# Substitutions in an antibody Fv directed at the MARF1 OST-type domain

The target is an OST-type helix-turn-helix domain of bovine meiosis regulator and mRNA stability factor 1 (MARF1). The site spans a β-strand surface, the edge of a helix and two loops, one rich in histidine and glycine.

Target sequence: SLYLFAKNVRSLLHTYHYQQLFLHEFSMAYSKYVGETLQPKTYGFSSVEELLGAIPQVVWIKGHGHKRIVVLKND

Starting antibody Fv: VH: QVQLQQWGAGLLKPSETLSLTCAVYGGPFNGHFWSWIRQPPGKGLEWIGEIINGENTNYNPSLKSRVTMSVDTSKNQFSLKVSSVTAADTAVYFCARWDLRIQALDVWGKGTTVTVSS VL: QSVLTQPPSASGTPGQRVSISCSGSSSIIERGDVWWYQQLPGTAPKLLIFDDNKRPSGVPDRFSGSKSGTSASLAISGLRSEDEADYYCAADDDGTDAVVFGTGTKVTVL

The two are predicted to dock like this:
């Protein structure tokens, strides 16, 4: 469920010094952290970007193009 | 506080290769884009390009054929080369940090004046 | 090549408000973020505004940024003699991710 995804994302980002990582690296980092390949369509979304947009209380995407990062909200 | 110190040859002849180096102090080298910007005398700013992690570069399309950037992570340094210079490459060259947290060029070097003789 | 157009000059007396426009395309200005830089004579540019309207620490709140449509604006309220400088807007070119700087505006304090 999205609830579990959101918890895993929060936990993953807390392992990073600045609590952020590149959007283009996110799928691999999440899959390695959870131990299973991230598949956005299992949550009803066509892309990692859309899936992350469904948990705006946890993360947001900043930047443009190849510099886009996934950033943990709040602390 | 993060500081950038830059150096390189200031006087070149046409057709030579411009080579500048910028060292990063007081903060992490990894996780930021490192950028070069130039300013011809009395004119505006022109972005040259950026590099992260040694091989991941993005260059101004108008300069791409002549520009190469590199990093030396063991020294926290990044470098610019511009080949086949002409008088049009005369400018003050700045290095700068693109800070990924705020998504902006937030720390700049003091500049190196490069003059290409005519 | 994308172009960000600014007026070449602007002026005011101490205490006045000065605004600088920055015009571009929808792909650069409307859909992207806009930065503003101050360049004092003989020095490197300094970041004044990022993310259209945010100030980094240490930049006084008399500097403000705004954006509408294909135009962005920097306002300097309470103009002071130390504000005499060149000001540049900047944005990302959507197609290349290259940074594009505006043509620059020289602000003179009369």

Residues are numbered sequentially along each chain, without an antibody numbering scheme. All structures and effects are computed, and none has been confirmed by experiment.

In the starting model, heavy-chain Phe33, Ile52 and Leu100 surround target Phe22, while both chains contact the target segment from Lys62 to Lys67. Each variant is compared with the parent, the best design up to that point.

## Variant 1

Heavy-chain P28S + L100S + R101G leaves predicted binding unchanged. Ser100 keeps contact with target Phe22, reaches Ile69 and hydrogen-bonds to Gln20. Gly101 loses the arginine's packing against target Tyr18 but retains the backbone hydrogen bond to Lys62. Gains and losses may cancel, and the parent is kept.

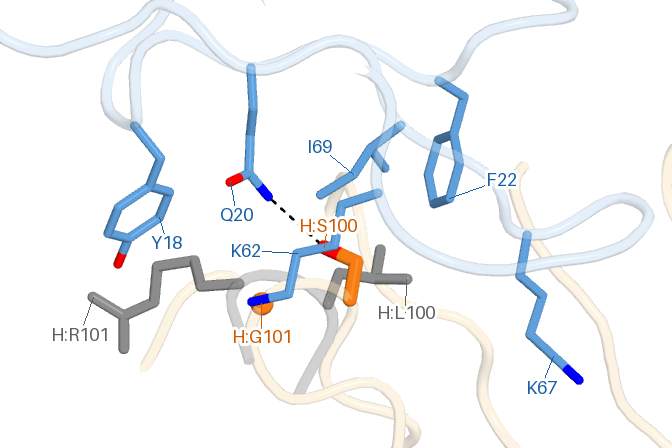
Heavy-chain L100S + R101G near target Tyr18, Gln20 and Phe22, with old side chains gray, new ones orange and target residues blue. In every panel, a dashed line is a polar contact in that particular model; some don't hold up in repeat predictions, and the text doesn't count them.

## Variant 2

Heavy-chain F33D + R101A is predicted to weaken binding. The variant cannot be placed reliably, so its contacts are unknown. In the parent, heavy-chain Phe33 lies against target Phe22, His66 and Lys67, a space that a small, charged aspartate probably fills poorly.

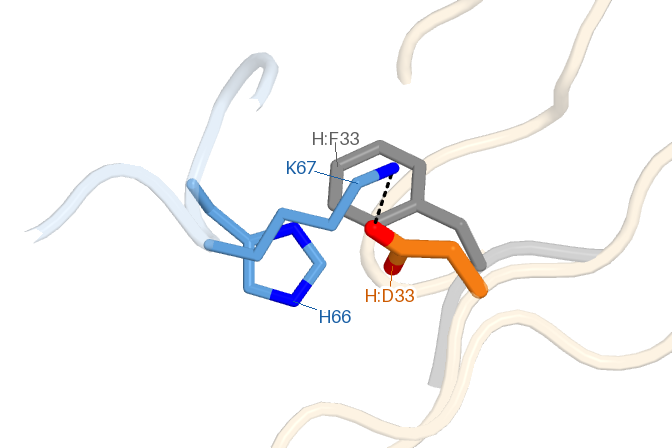
Heavy-chain F33D near target His66 and Lys67, with the parent overlaid on the new pose.

## Variant 3

With heavy-chain F33D + Q103I, predicted binding is slightly reduced. The ring is again removed, and isoleucine lacks the amide with which heavy-chain Gln103 bonds to the backbone of target Lys67. This pose is also uncertain, leaving the milder penalty unexplained.

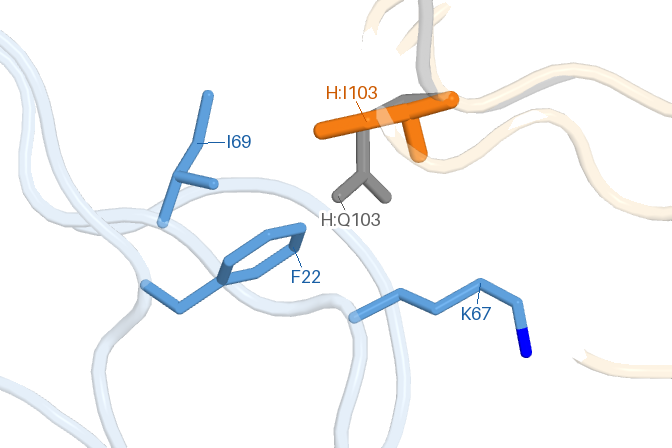
Heavy-chain Q103I near target Phe22, Lys67 and Ile69, with the parent overlaid on the new pose.

## Variant 4

Light-chain R31D + D97N is predicted to destabilize the complex. In the parent, light-chain Arg31 only grazes target His64, whereas light-chain Asp97 hydrogen-bonds to both backbone and side chain of target His66. A neutral amide may serve less well there, but no dependable pose supports this inference.

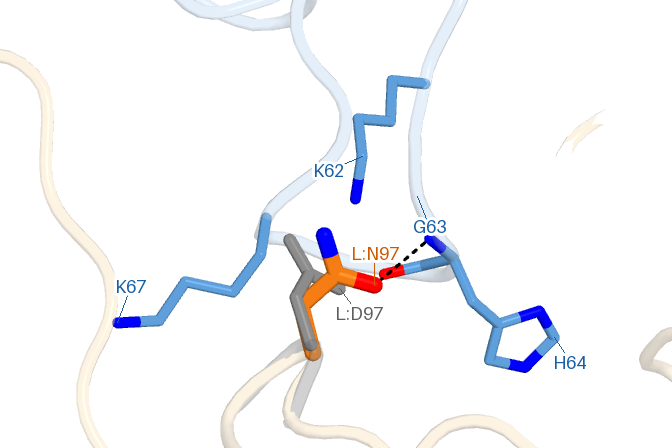
Light-chain D97N with target Lys62, His64 and Lys67, with the parent overlaid on the new pose.

## Variant 5

Heavy-chain F33Y + L100S greatly improves predicted binding and becomes the parent. Tyr33 preserves the ring's packing against target Phe22, His66 and Lys67, and its hydroxyl adds a hydrogen bond to His24. Ser100 bonds to target Gln20 while still touching Phe22.

Both substitutions thus add a polar contact without giving up a packing partner. L100S brought no net gain in variant 1, which hints at a role for the tyrosine, but neither substitution is tested alone.

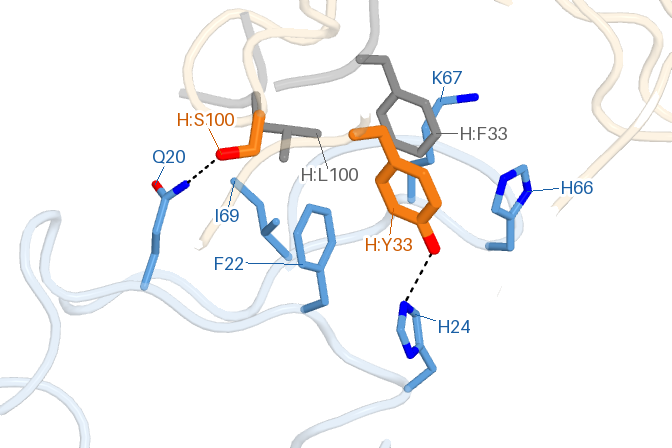
Heavy-chain F33Y + L100S among target Gln20, Phe22, His24, His66 and Lys67.

## Variant 6

The predicted effect of heavy-chain N56I + R101L is neutral. Ile56 gives up a marginal contact with target His24, and Leu101 loses target Tyr18 but keeps the backbone bond to Lys62. Both hydrogen bonds gained in variant 5 disappear while contacts with target His64 form, suggesting that their loss can be offset.

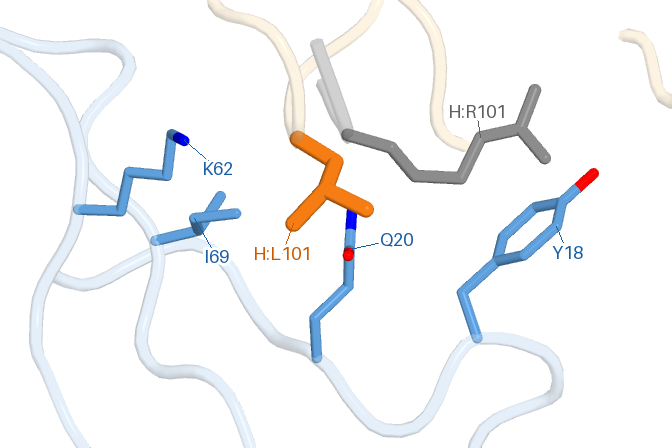
Heavy-chain R101L near target Tyr18, Gln20 and Lys62.

## Variant 7

Heavy-chain N56I + light-chain D97E also leaves predicted binding unchanged. Glu97 reproduces both hydrogen bonds to target His66 and touches Gly65, while heavy-chain Ile56 remains peripheral. The target loop appears to accept a carboxylate on either length of side chain.

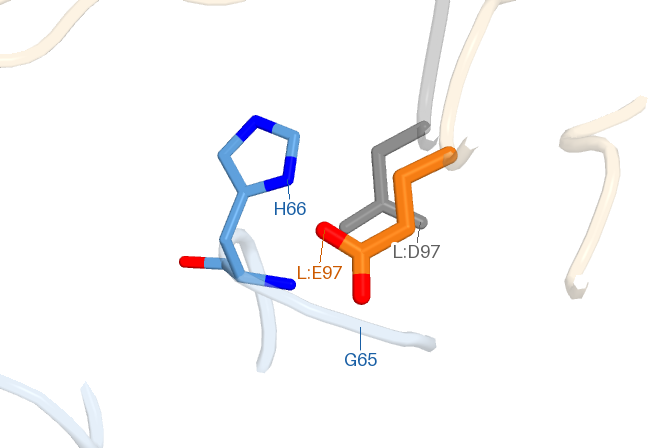
Light-chain D97E beside target Gly65 and His66.

## Variant 8

The variant carrying heavy-chain P28T + light-chain D97K is expected to be a weaker binder. Lys97 still rests against target His66 but makes neither hydrogen bond, consistent with replacing an acceptor by a positively charged donor. Heavy-chain Thr28 also loosens the proline's contact with target Tyr18, so both may contribute.

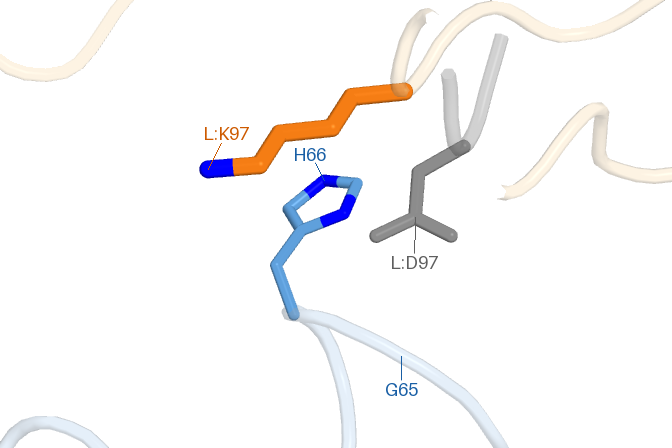
Light-chain D97K beside target Gly65 and His66.

## Variant 9

Predicted binding is unchanged by heavy-chain G31S + R101I. Ser31, like glycine, only brushes target Phe22. Ile101 packs against target Gln20 instead of Tyr18 and retains the bond to Lys62. Because that bond uses the binder's backbone, it can plausibly survive many side-chain changes.

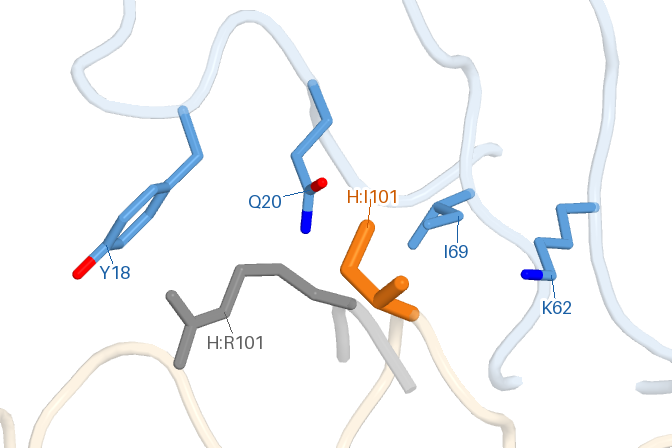
Heavy-chain R101I near target Tyr18, Gln20 and Lys62.

## Variant 10

Heavy-chain R101F + Q103Y is predicted to weaken binding severely. Phe101 moves to target Tyr16 and Leu21, and its backbone bonds to Gln20 instead of Lys62. Tyr103 packs against target Lys62 and Ile69 but loses the glutamine's bond to the Lys67 backbone. Heavy-chain Glu50 also loses its bond to target His66. The two rings together seem to force a different fit.

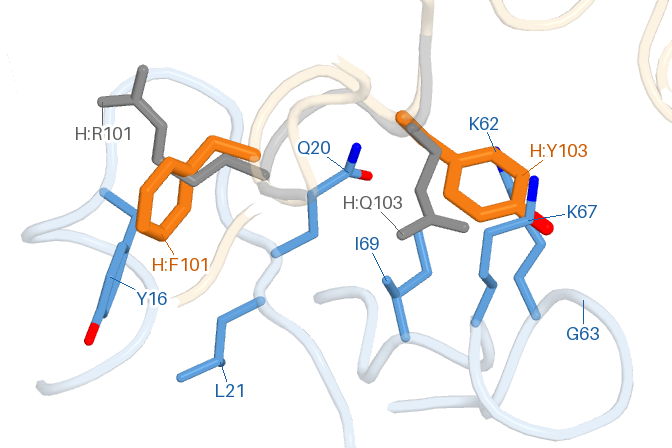
Heavy-chain R101F + Q103Y near target Tyr16, Leu21, Lys62 and Ile69, with the parent overlaid on the new pose.

## Variant 11

Heavy-chain I52Y + light-chain D51E is predicted to stabilize the complex and is carried forward. Where isoleucine met only target Phe22, Tyr52 also covers His24 and Glu25 on the helix and hydrogen-bonds to Glu25. Light-chain Glu51, one methylene longer than an aspartate that made no stable contact, forms a salt bridge with target Lys62. Greater reach may help at either position.

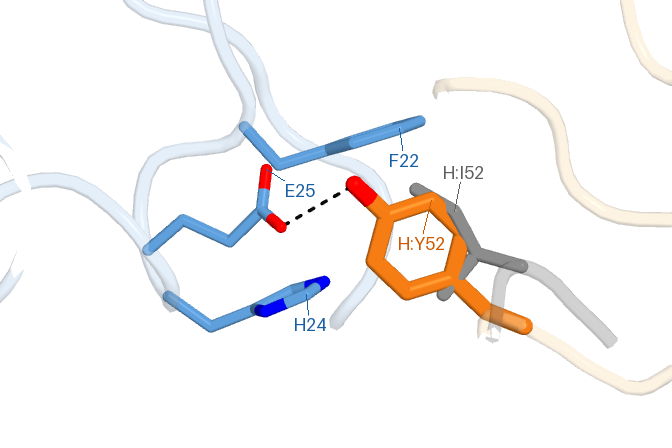
Heavy-chain I52Y beside target Phe22, His24 and Glu25.

## Variant 12

The predicted effect of heavy-chain Y33L + N53I + W98E is strongly negative. Leu33 retains target Phe22 but loses His24, His66 and Lys67. Glu98 forms a salt bridge with target Lys67, against which the tryptophan had packed, yet heavy-chain Glu50 loses its own bridge to that lysine. Heavy-chain position 53 stays marginal. Exchanging one ion pair for another probably cannot repay the loss of two aromatic side chains.

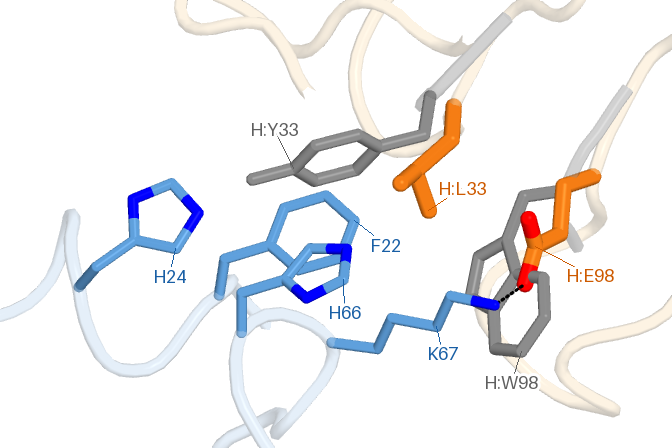
Heavy-chain Y33L + W98E near target Phe22, His24, His66 and Lys67.

## Variant 13

Heavy-chain G31S + light-chain G32T slightly improves predicted binding, giving a new parent. Thr32 supplies a side chain that packs against target His64, which glycine scarcely reached. It is the likelier contributor, since heavy-chain Ser31 again only skims target Phe22.

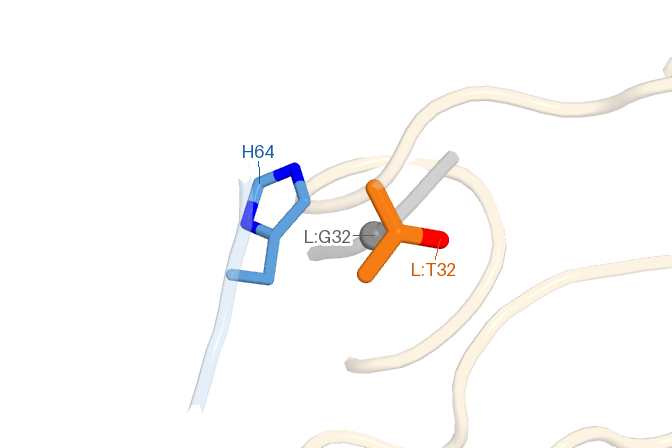
Light-chain G32T beside target His64.

## Variant 14

Heavy-chain Y52S with light-chain T32S + E51Y leaves predicted binding about the same, and the parent is retained. Neither serine holds a target contact, and light-chain Tyr51 replaces the salt bridge to target Lys62 with packing. New contacts from heavy-chain Pro28 and Ser31 to target Tyr18 may compensate, although the contacts do not fully explain this tolerance.

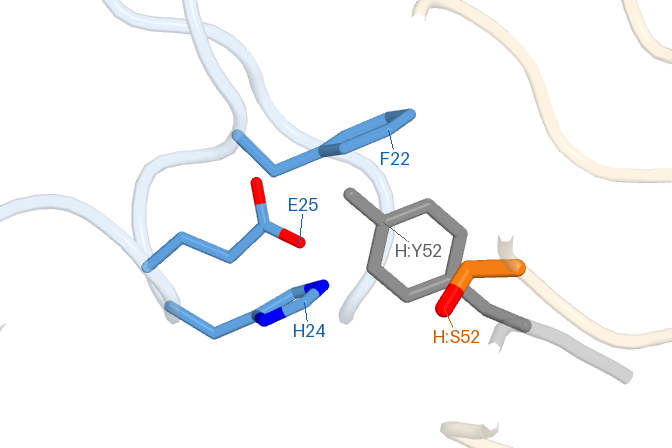
Heavy-chain Y52S near target Phe22, His24 and Glu25.

## Variant 15

Predicted binding is greatly reduced by heavy-chain S100H + light-chain D97H. His100 keeps the serine's bond to target Gln20 but loses Ile69. His97 touches target Gly65 and His66 without either of the aspartate's hydrogen bonds. As in variants 4 and 8, removal of this carboxylate accompanies a decline, though added bulk at heavy-chain position 100 may share responsibility.

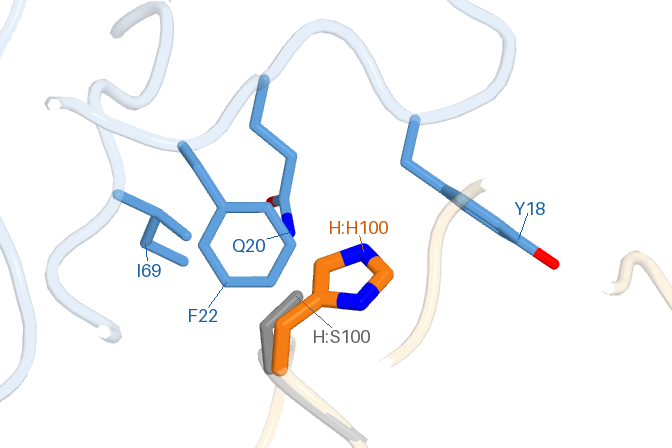
Heavy-chain S100H near target Gln20, Phe22 and Ile69.

## Variant 16

Heavy-chain S100W + light-chain D92N is predicted to weaken binding. Trp100 packs widely over target Tyr18, Gln20, Phe22 and Ile69 but forfeits the hydrogen bond to Gln20. Heavy-chain Gln103 also loses its bond to target Lys67, while light-chain Asn92 remains marginal. The large indole may disturb neighboring polar contacts.

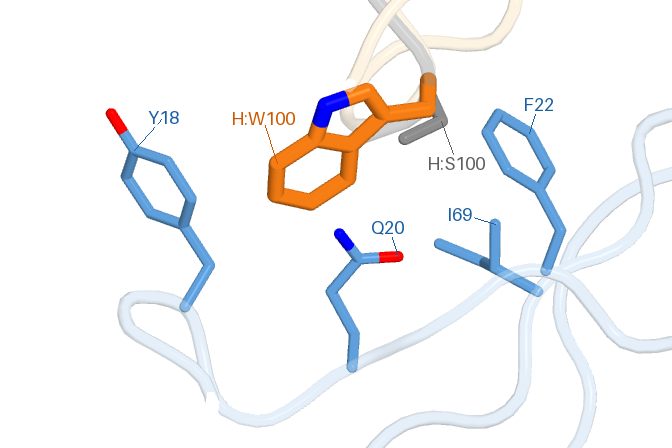
Heavy-chain S100W among target Tyr18, Gln20, Phe22 and Ile69.

## Variant 17

Heavy-chain S31Q + R101Y with light-chain D92N is predicted to strengthen binding slightly, and all three substitutions are kept. Gln31 reaches beyond the serine to pack against target Tyr18 and bond to the Gln20 backbone. Tyr101 keeps its backbone bond to target Lys62 and lies across Lys62, Ile69 and Val71, whose aliphatic surfaces suit a ring. It leaves target Tyr18, which heavy-chain Pro28 and His32 now engage.

Light-chain Asn92 makes little contact, so the heavy-chain substitutions more plausibly explain both this gain and the loss in variant 16.

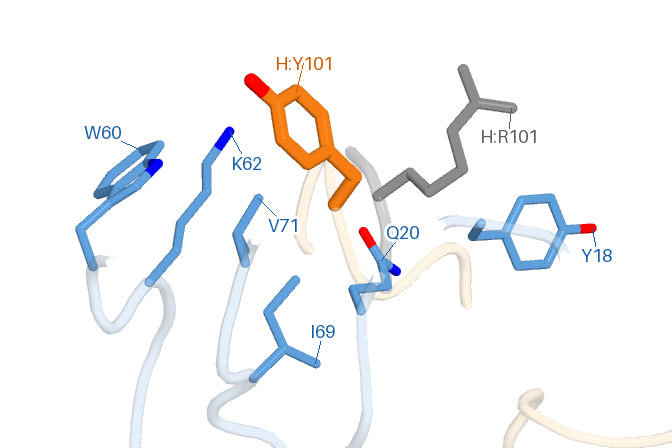
Heavy-chain R101Y near target Tyr18, Lys62, Ile69 and Val71.

## The resulting design and the preferences of the site

Variant 17 is the best design overall and is expected to be a much stronger binder than the starting Fv. It carries heavy-chain G31Q + F33Y + I52Y + L100S + R101Y and light-chain G32T + D51E + D92N.

Final sequence: VH: QVQLQQWGAGLLKPSETLSLTCAVYGGPFNQHYWSWIRQPPGKGLEWIGEIYNGENTNYNPSLKSRVTMSVDTSKNQFSLKVSSVTAADTAVYFCARWDSYIQALDVWGKGTTVTVSS VL: QSVLTQPPSASGTPGQRVSISCSGSSSIIERTDVWWYQQLPGTAPKLLIFEDNKRPSGVPDRFSGSKSGTSASLAISGLRSEDEADYYCAANDDGTDAVVFGTGTKVTVL

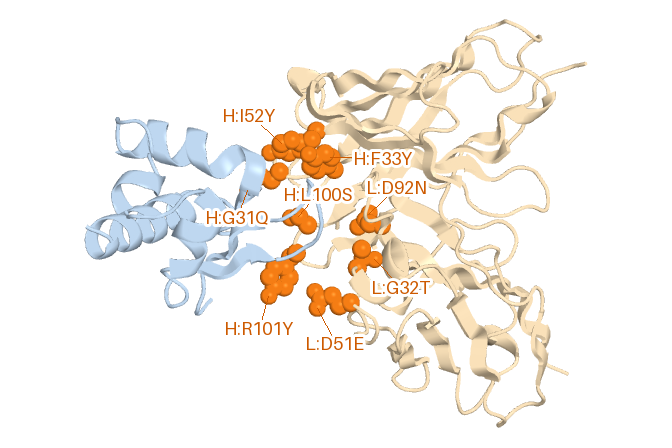
The final complex, with the target pale blue, the binder pale orange and side chains that differ from the start as orange spheres.

The predictions favor an aromatic center flanked by acidic and polar groups. At the center, heavy-chain Tyr33 spans target Phe22, His24, His66 and Lys67, with heavy-chain Trp98 and Glu50 holding the lysine. Around it, they favor aspartate or glutamate at light-chain position 97 for target His66, a small serine at heavy-chain position 100 for target Gln20, and heavy-chain Gln103 for the target loop's backbone.

Further predicted gains accompany heavy-chain Gln31, Tyr52 and Tyr101 and light-chain Thr32 and Glu51, though these positions appear more forgiving. Heavy-chain position 101 accepts varied side chains in the models that preserve its backbone bond to target Lys62.

The predictions disfavor removing the central rings, losing the acid at light-chain position 97, and placing bulky rings at heavy-chain position 100 or 103. Each preference is inferred from substitutions made in combination.